Biochemist: The target is an RNA polymerase sigma-70 region 2 domain-containing protein from Synechococcaceae, possibly a single domain of it: MHPSVRQWLERSRRHAPLPKRTVLELARTIQCWQQHPAGPAQAPRAIQQRGLRARDRLVRHNLALVGFTWRKQHSGLSPEDAATADALQEAALNLLRAAEKFDPTRGYRFSTYASFWIRRGLLRFCQRDRRCIAFPREQAALVLKAEQLSEERMRCNGIGPSLSWLAAQLSTRKQPIAPAQLEALIRSWNHTQTCSIEAFAF

The starting nanobody is: EVQLVESGGGVVQPGGSLRLSCAASGFTFKDDRMYWYRQAAGIERELIATINSDGRPYYVDSVKGRFTISRDNSENTMYLQMNSLRAEDTGLYYCARESGLIPGLIYWGQGTLVTVSS

Predicted starting complex, target first:
């Protein structure tokens, strides 16, 4: 195992899992900041500081999910490759986003929600670094653009887009996309596992 | 194919009550959070209530105590009981569900009109 990967994984396990009650309290504190009427950047400093500390604590105690998700995905990210530490770090940045966006009223555990964001970070890293994934490249790019448009719409408008709206934005005259086709593509992408380069060795 | 169909809107006097329904199809309903939004003329859609998969509700302050959200997973239906209606409750009411497919993606219904007037 590359020393950088070993060190990253060791640091990720330094903090024990939090009790459910504590996770919910941290999530509420984070949302007080993130949902502040003035916006997170203009909230009073005390609210920003409490939110930042709560976010960092929630993330720190859940970093082990990054390593767990990486081992489960088997994304062509070898433990011997120094780039794997970069992928784990980028996935941890997605865990930060998950902590900022987690709605504690959802009924899902934070770990379930966070794993979705971590998986995306790893797959996005693999796509960007031209690693083998078991999904057509053109279709993967389409899903990633849909994700980008959805996040931008939520950020700008405060509410998420419809599937019809996304399909319209992604359609071209030569390649129209029905909402049902886009939904099926996103579902297929969400269940895609990356292939190992070793599995295709000659 | 996911479909959400609202019903139960109509014209009612102030202080009156209405019960909205959202019939859902084409999905595994019980696992997803459901939402009620409303849109008054010239205003953006606003969240008014949510209900988790386990039945736990959330309400914005303007409707808390007057509106009750509920769900019937066996009928794939969500409800909004609206009591003590006011003129400012007038608008187009949408049910919605978070898709869980990508962050921010929402399945929206077509809306049902509620008019509160004397």
């Amino acid at each position: 195992m590359h020393p950088s990967v070993r060190q990253w994984l060791e640091r990720s396990r330094r903090h024990a899992p939090l009790p459910k009650r504590t996770v919910l309290e941290l999530a509420r504190t984070i949302q007080c900041w993130q949902q502040h009427p003035a916006g997170p950047a203009q909230a009073p400093r005390a609210i920003q500081q409490r939110g930042l500390r709560a976010r960092d604590r929630l993330v720190r105690h859940n970093l082990a999910l990054v390593g767990f998700t990486w081992r489960k995905q088997h994304s062509g990210l070898s433990p011997e490759d120094a780039a794997t530490a970069d992928a784990l770090q980028e996935a941890a940045l997605n865990l930060l986003r998950a902590a900022e966006k987690f709605d504690p009223t959802r009924g899902y555990r934070f770990s379930t929600y966070a794993s979705f964001w971590i998986r995306r970070g790893l797959l996005r890293f693999c796509q960007r670094d031209r690693r083998c994934i078991a999904f057509p490249r053109e279709q993967a790019a389409l899903v990633l653009k849909a994700e980008q448009l959805s996040e931008e719409r939520m950020r700008c408008n405060g509410i998420g887009p419809s599937l019809s709206w996304l399909a319209a934005q992604l359609s071209t005259r030569k390649q129209p996309i029905a909402p049902a086709q886009l939904e099926a593509l996103i579902r297929s992408w969400n269940h895609t596992q990356t292939c190992s380069i070793e599995a295709f060795a000659f | 194919e996911v479909q959400l169909v609202e019903s139960g809107g109509g014209v009612v006097q102030p202080g009156g009550s209405l019960r909205l329904s959202c019939a859902a199809s084409g999905f595994t309903f019980k696992d997803d959070r459901m939402y009620w939004y409303r849109q008054a003329a010239g205003i953006e859609r606003e969240l008014i209530a949510t209900i988790n998969s386990d039945g736990r509700p959330y309400y914005v302050d303007s409707v808390k105590g007057r509106f009750t959200i509920s769900r019937d997973n066996s009928e794939n239906t969500m409800y909004l009981q609206m009591n003590s209606l006011r003129a400012e409750d007038t608008g187009l009411y949408y049910c919605a569900r978070e898709s869980g497919l990508i962050p921010g993606l929402i399945y929206w219904g077509q809306g049902t009109l509620v008019t509160v007037s004397s």

Structural biologist: Every structure and binding effect here is a computed prediction, presumably a sensible guess, but not a measurement.

Biochemist: What does I102K do in the binder's CDR3?

Structural biologist: Predicted affinity is far lower. The isoleucine rests against target A146, E147, S150 and I186, and with lysine no reliable binding mode emerges. Burying a charge there is probably costly.

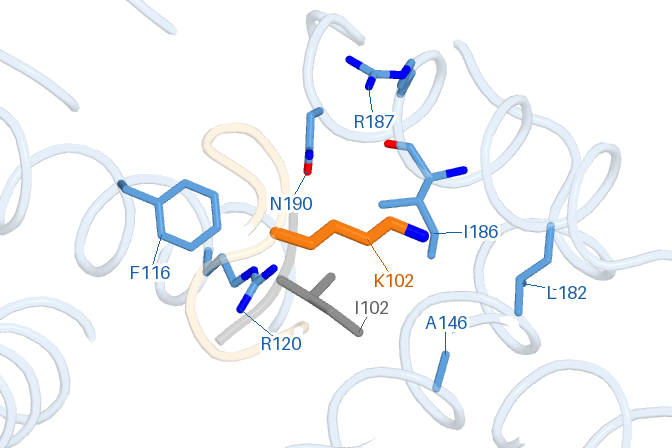
I102K overlaid on the earlier pose near target A146 and I186, with the old side chain gray, the new one orange and target residues blue. Dashes in these pictures mark polar contacts in a single prediction; the description keeps to bonds found in a majority of the models.

Biochemist: And P103E, next door?

Structural biologist: Computed binding drops sharply. The proline lies against target F116, and its backbone hydrogen-bonds to target S150. The glutamate candidate cannot be placed with confidence, perhaps because the ring both provides packing and shapes the loop.

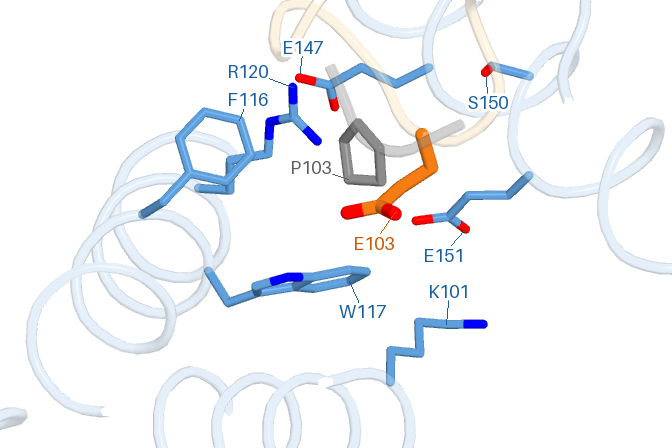
P103E overlaid on the earlier pose, near target F116 and S150.

Biochemist: How about N52R+P103L?

Structural biologist: This candidate is predicted to bind much worse, and its position is uncertain. Binder N52, in CDR2, has no consistent target contact, so I suspect the loss of proline against target F116, though the pair doesn't isolate either swap.

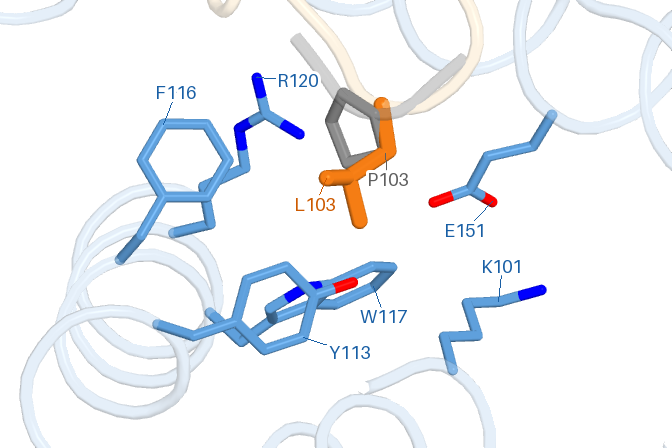
P103L overlaid on the earlier pose, near target Y113, F116 and W117.

Biochemist: What happens with L101Y in CDR3?

Structural biologist: It is expected to reduce affinity greatly. The leucine touches target E183, I186 and R187, with a backbone hydrogen bond to N190. Tyrosine may be too bulky for that helical surface, but there is no dependable pose to confirm it.

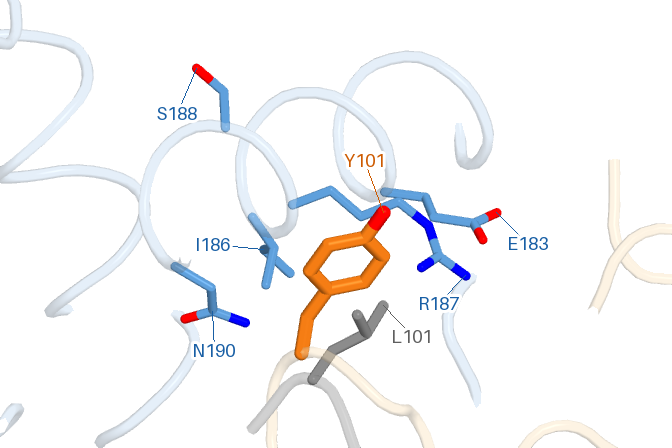
L101Y overlaid on the earlier pose, near target E183, I186, R187 and N190.

Biochemist: And G104F, in the same loop?

Structural biologist: Predicted affinity is higher, making this the running best. Glycine only grazes the target, whereas phenylalanine nestles against target Y108, Y113, E151 and M154, probably filling unused space. Binder Y107 also gains a hydrogen bond to target R187. The gain comes despite binder R33 and R56 approaching like charges, target R109 and K20 respectively.

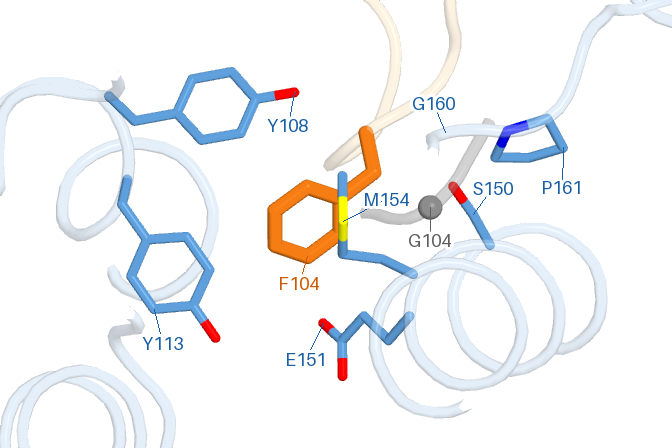
G104F among target Y108, Y113, E151 and M154.

Biochemist: Building on that, what does P103G do?

Structural biologist: Computed binding falls steeply, leaving no trustworthy pose. Glycine removes the ring that meets target F116 and probably loosens the backbone that bonds to target S150.

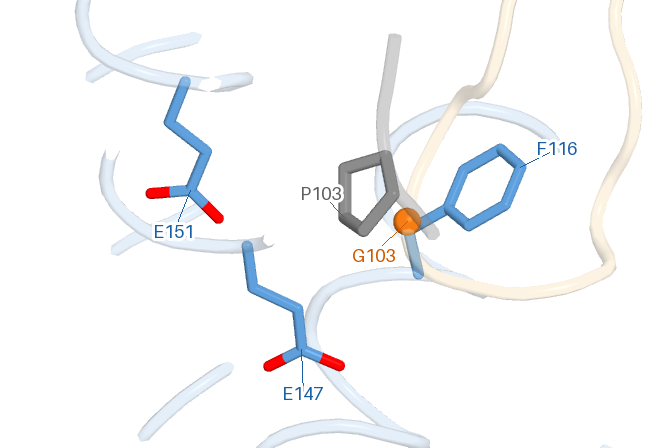
P103G overlaid on the earlier pose, near target F116, E147 and E151.

Biochemist: What about R33Y in CDR1?

Structural biologist: The candidate is predicted to bind far worse. The arginine hydrogen-bonds to the backbone of target G107, although it sits near positively charged target R109. Tyrosine would remove that repulsion, yet gives no convincing complex, so the contacts leave the cause open.

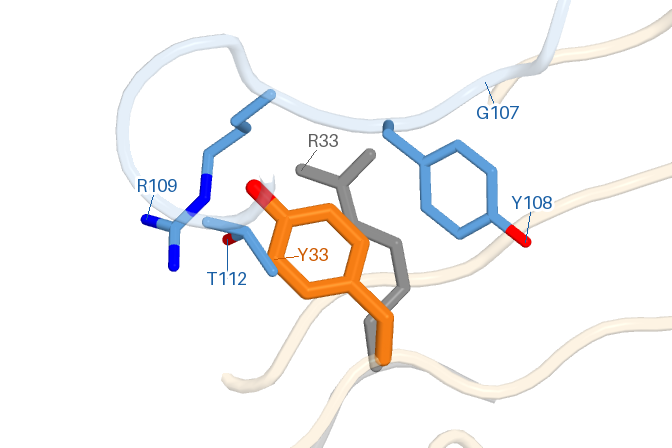
R33Y overlaid on the earlier pose, near target G107, Y108 and R109.

Biochemist: And I106L, back in CDR3?

Structural biologist: Computed binding goes up, and the swap joins G104F in the running best. Both residues touch target G160 and share a backbone-to-backbone hydrogen bond with target P161, so local contacts don't explain the gain. In the binder's framework, W108 gains a hydrogen bond to the backbone of target G160, while Y37 and R45 lose contact with target I159. Binder R33 also moves clear of target R109. The interface may be settling differently.

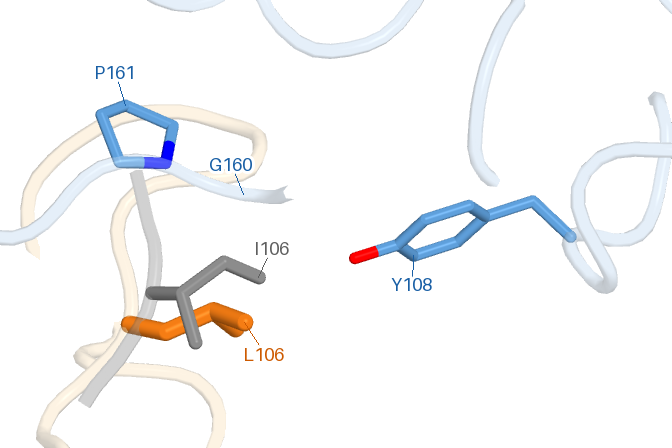
I106L beside target Y108, G160 and P161.

Biochemist: What does the reversal F104G do now?

Structural biologist: Predicted affinity is lower. Packing against target Y108, Y113, E151 and M154 gives way to glancing contacts, which supports the ring's value. Phenylalanine stays.

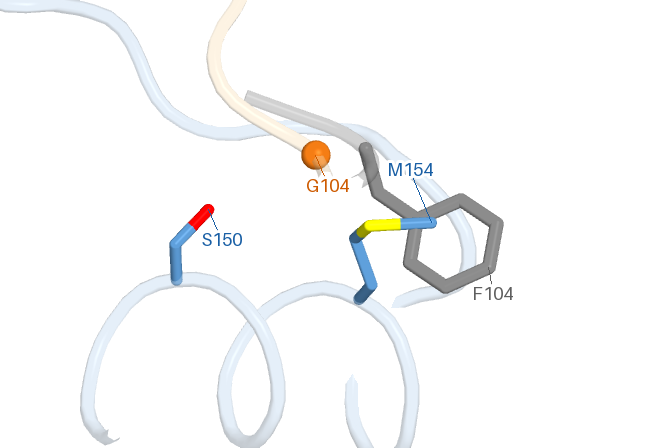
F104G near target S150 and M154, with the old binder overlaid on the new pose.

Biochemist: How does I102L+P103T fare?

Structural biologist: The pair is expected to reduce affinity severely, with no reliable placement. The original residues cover target A146, E147, I186 and F116, and either swap could disturb that fit.

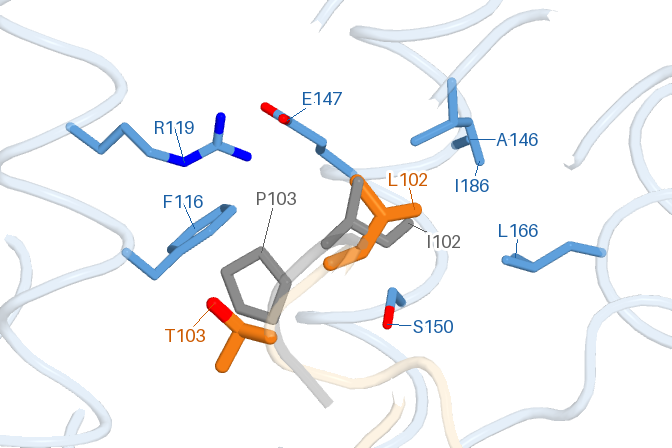
I102L+P103T overlaid on the earlier pose, near target F116, A146, E147 and I186.

Biochemist: And I102L alone?

Structural biologist: It is predicted to bind worse than the running best. Leucine still meets target A146, E147 and I186, so the contacts don't show why, though branching may matter. The milder loss suggests that P103T added to the pair's damage.

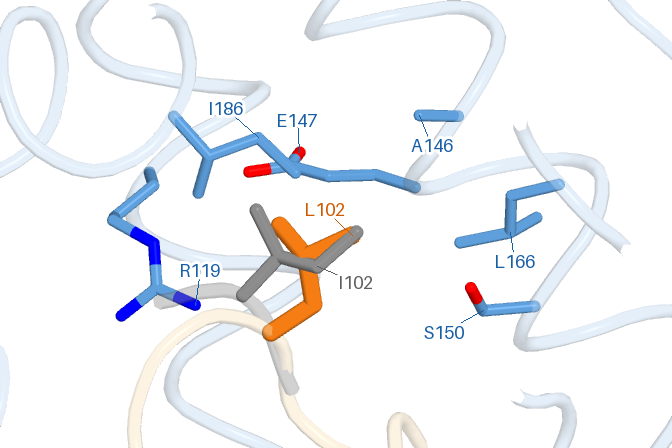
I102L among target A146, E147 and I186.

Biochemist: What about N52D+Y58F in CDR2?

Structural biologist: Together they are expected to enhance affinity, and both enter the running best. Neither original residue holds a steady target contact. Now the aspartate forms a salt bridge with target R109, and the phenylalanine lies against target T105 and G107. Binder Y37 regains target I159 and hydrogen-bonds to the backbone of G158, while binder Y107 loses its hydrogen bonds to target E183 and R187. Neither swap can be credited separately.

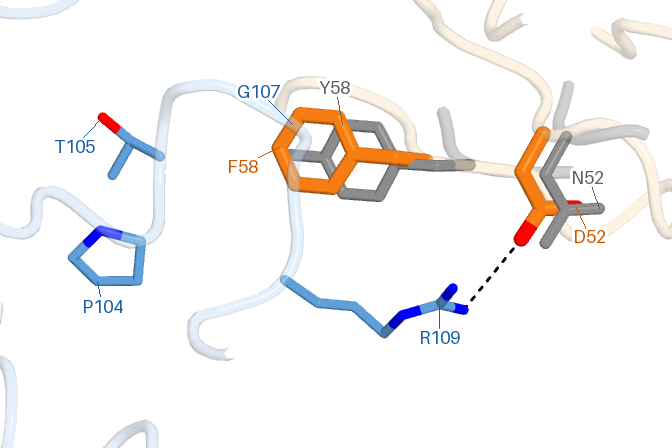
N52D+Y58F beside target T105, G107 and R109.

Biochemist: From there, what does I102V+P103W do?

Structural biologist: Predicted affinity is much lower, and the pose becomes uncertain. Valine trims the side chain facing target A146, E147 and I186, while tryptophan puts a bulky group where proline meets target F116.

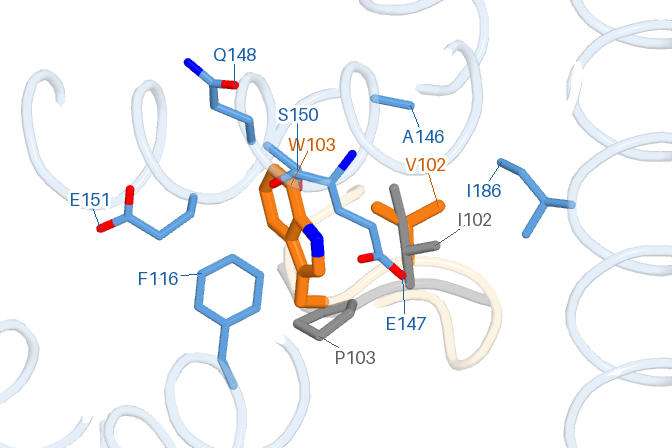
I102V+P103W overlaid on the earlier pose, near target F116, A146, E147 and I186.

Biochemist: And F104I+L106F?

Structural biologist: Computed binding goes down heavily, without a credible complex. The binder loses its ring against target Y108, Y113 and M154, and gains one where it runs along target G160 and P161. Lost packing, crowding or both could be responsible.

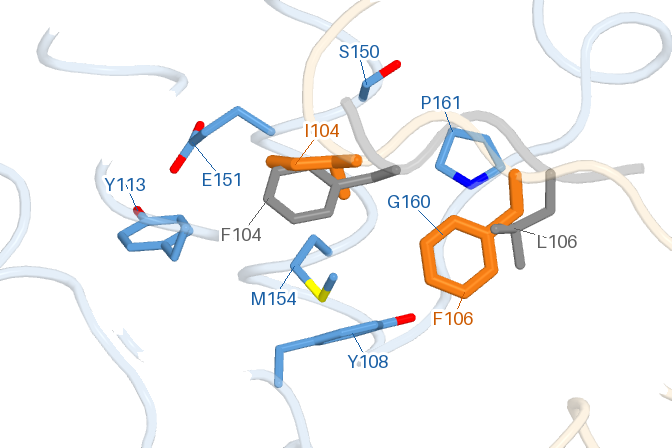
F104I+L106F near target Y108, Y113, M154, G160 and P161.

Biochemist: What about I102V by itself?

Structural biologist: Predicted affinity is about unchanged, so the running best keeps isoleucine. Valine loses target A146 but retains E147 and I186. It shares isoleucine's branch next to the backbone, which leucine and lysine lack, and that may be what suits this site. The result also points to P103W as the likely problem in the earlier pair.

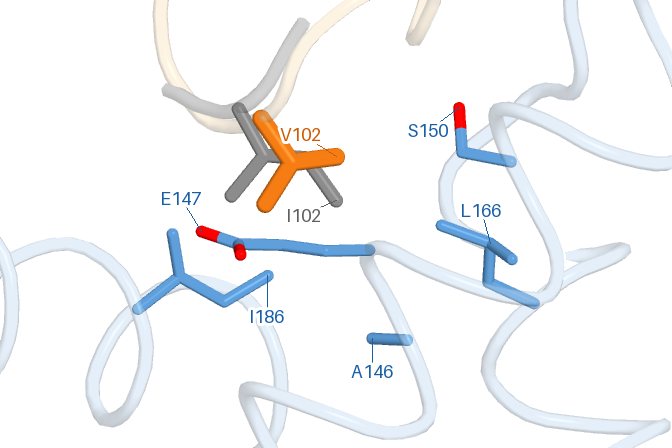
I102V among target A146, E147 and I186.

Biochemist: And R33L in CDR1?

Structural biologist: Computed binding holds roughly level, and arginine stays. Leucine gives up the hydrogen bond to target G107 but avoids the like charge of R109 and touches target Y108, while binder F104 picks up target T112. These effects may cancel. Since that hydrogen bond seems dispensable, tyrosine's trouble here was more likely size or shape.

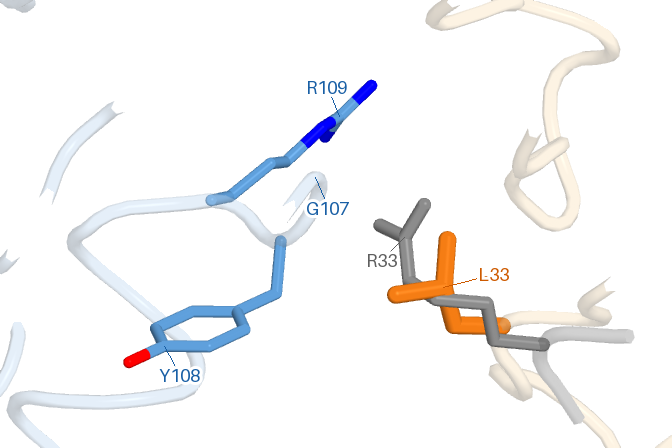
R33L beside target G107, Y108 and R109.

Biochemist: Which design is best overall?

Structural biologist: The one carrying N52D+Y58F+G104F+I106L, which has a confidently modelled interface and is predicted to bind far better than the start: EVQLVESGGGVVQPGGSLRLSCAASGFTFKDDRMYWYRQAAGIERELIATIDSDGRPFYVDSVKGRFTISRDNSENTMYLQMNSLRAEDTGLYYCARESGLIPFLLYWGQGTLVTVSS

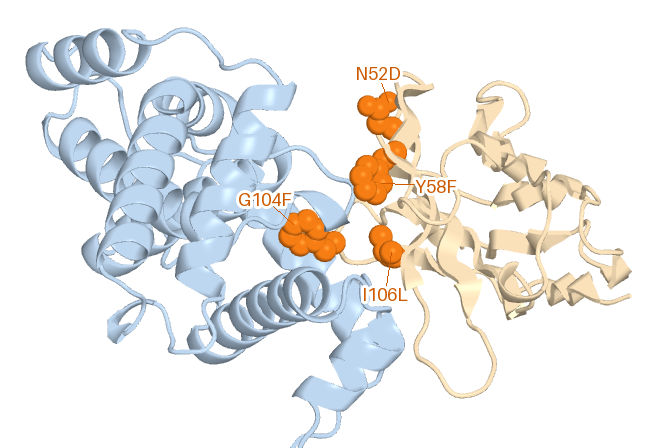
The whole final complex, with the target pale blue, the binder pale orange and side chains that differ from the start as orange spheres.

Biochemist: So what does this target want from a binder?

Structural biologist: The predictions favor a hydrophobic, precisely shaped CDR3. In the binder, that means leucine at 101 against target E183 and R187, isoleucine or valine at 102 against target E147 and I186, proline at 103 against target F116, and phenylalanine at 104 against target Y108, Y113 and M154. Binder L105 and L106 add packing and backbone hydrogen bonds, with leucine preferred over isoleucine at 106, while framework Y37 and W108 hold the target loop around I159.

In CDR2, they favor aspartate at 52, facing target R109, together with phenylalanine at 58. Binder position 33 accepts arginine or leucine.

They argue against tyrosine at binder 33 or 101, lysine or leucine at 102, and the pair F104I+L106F. Most consistently, they favor keeping binder P103, since every candidate that replaces it is predicted to bind far worse.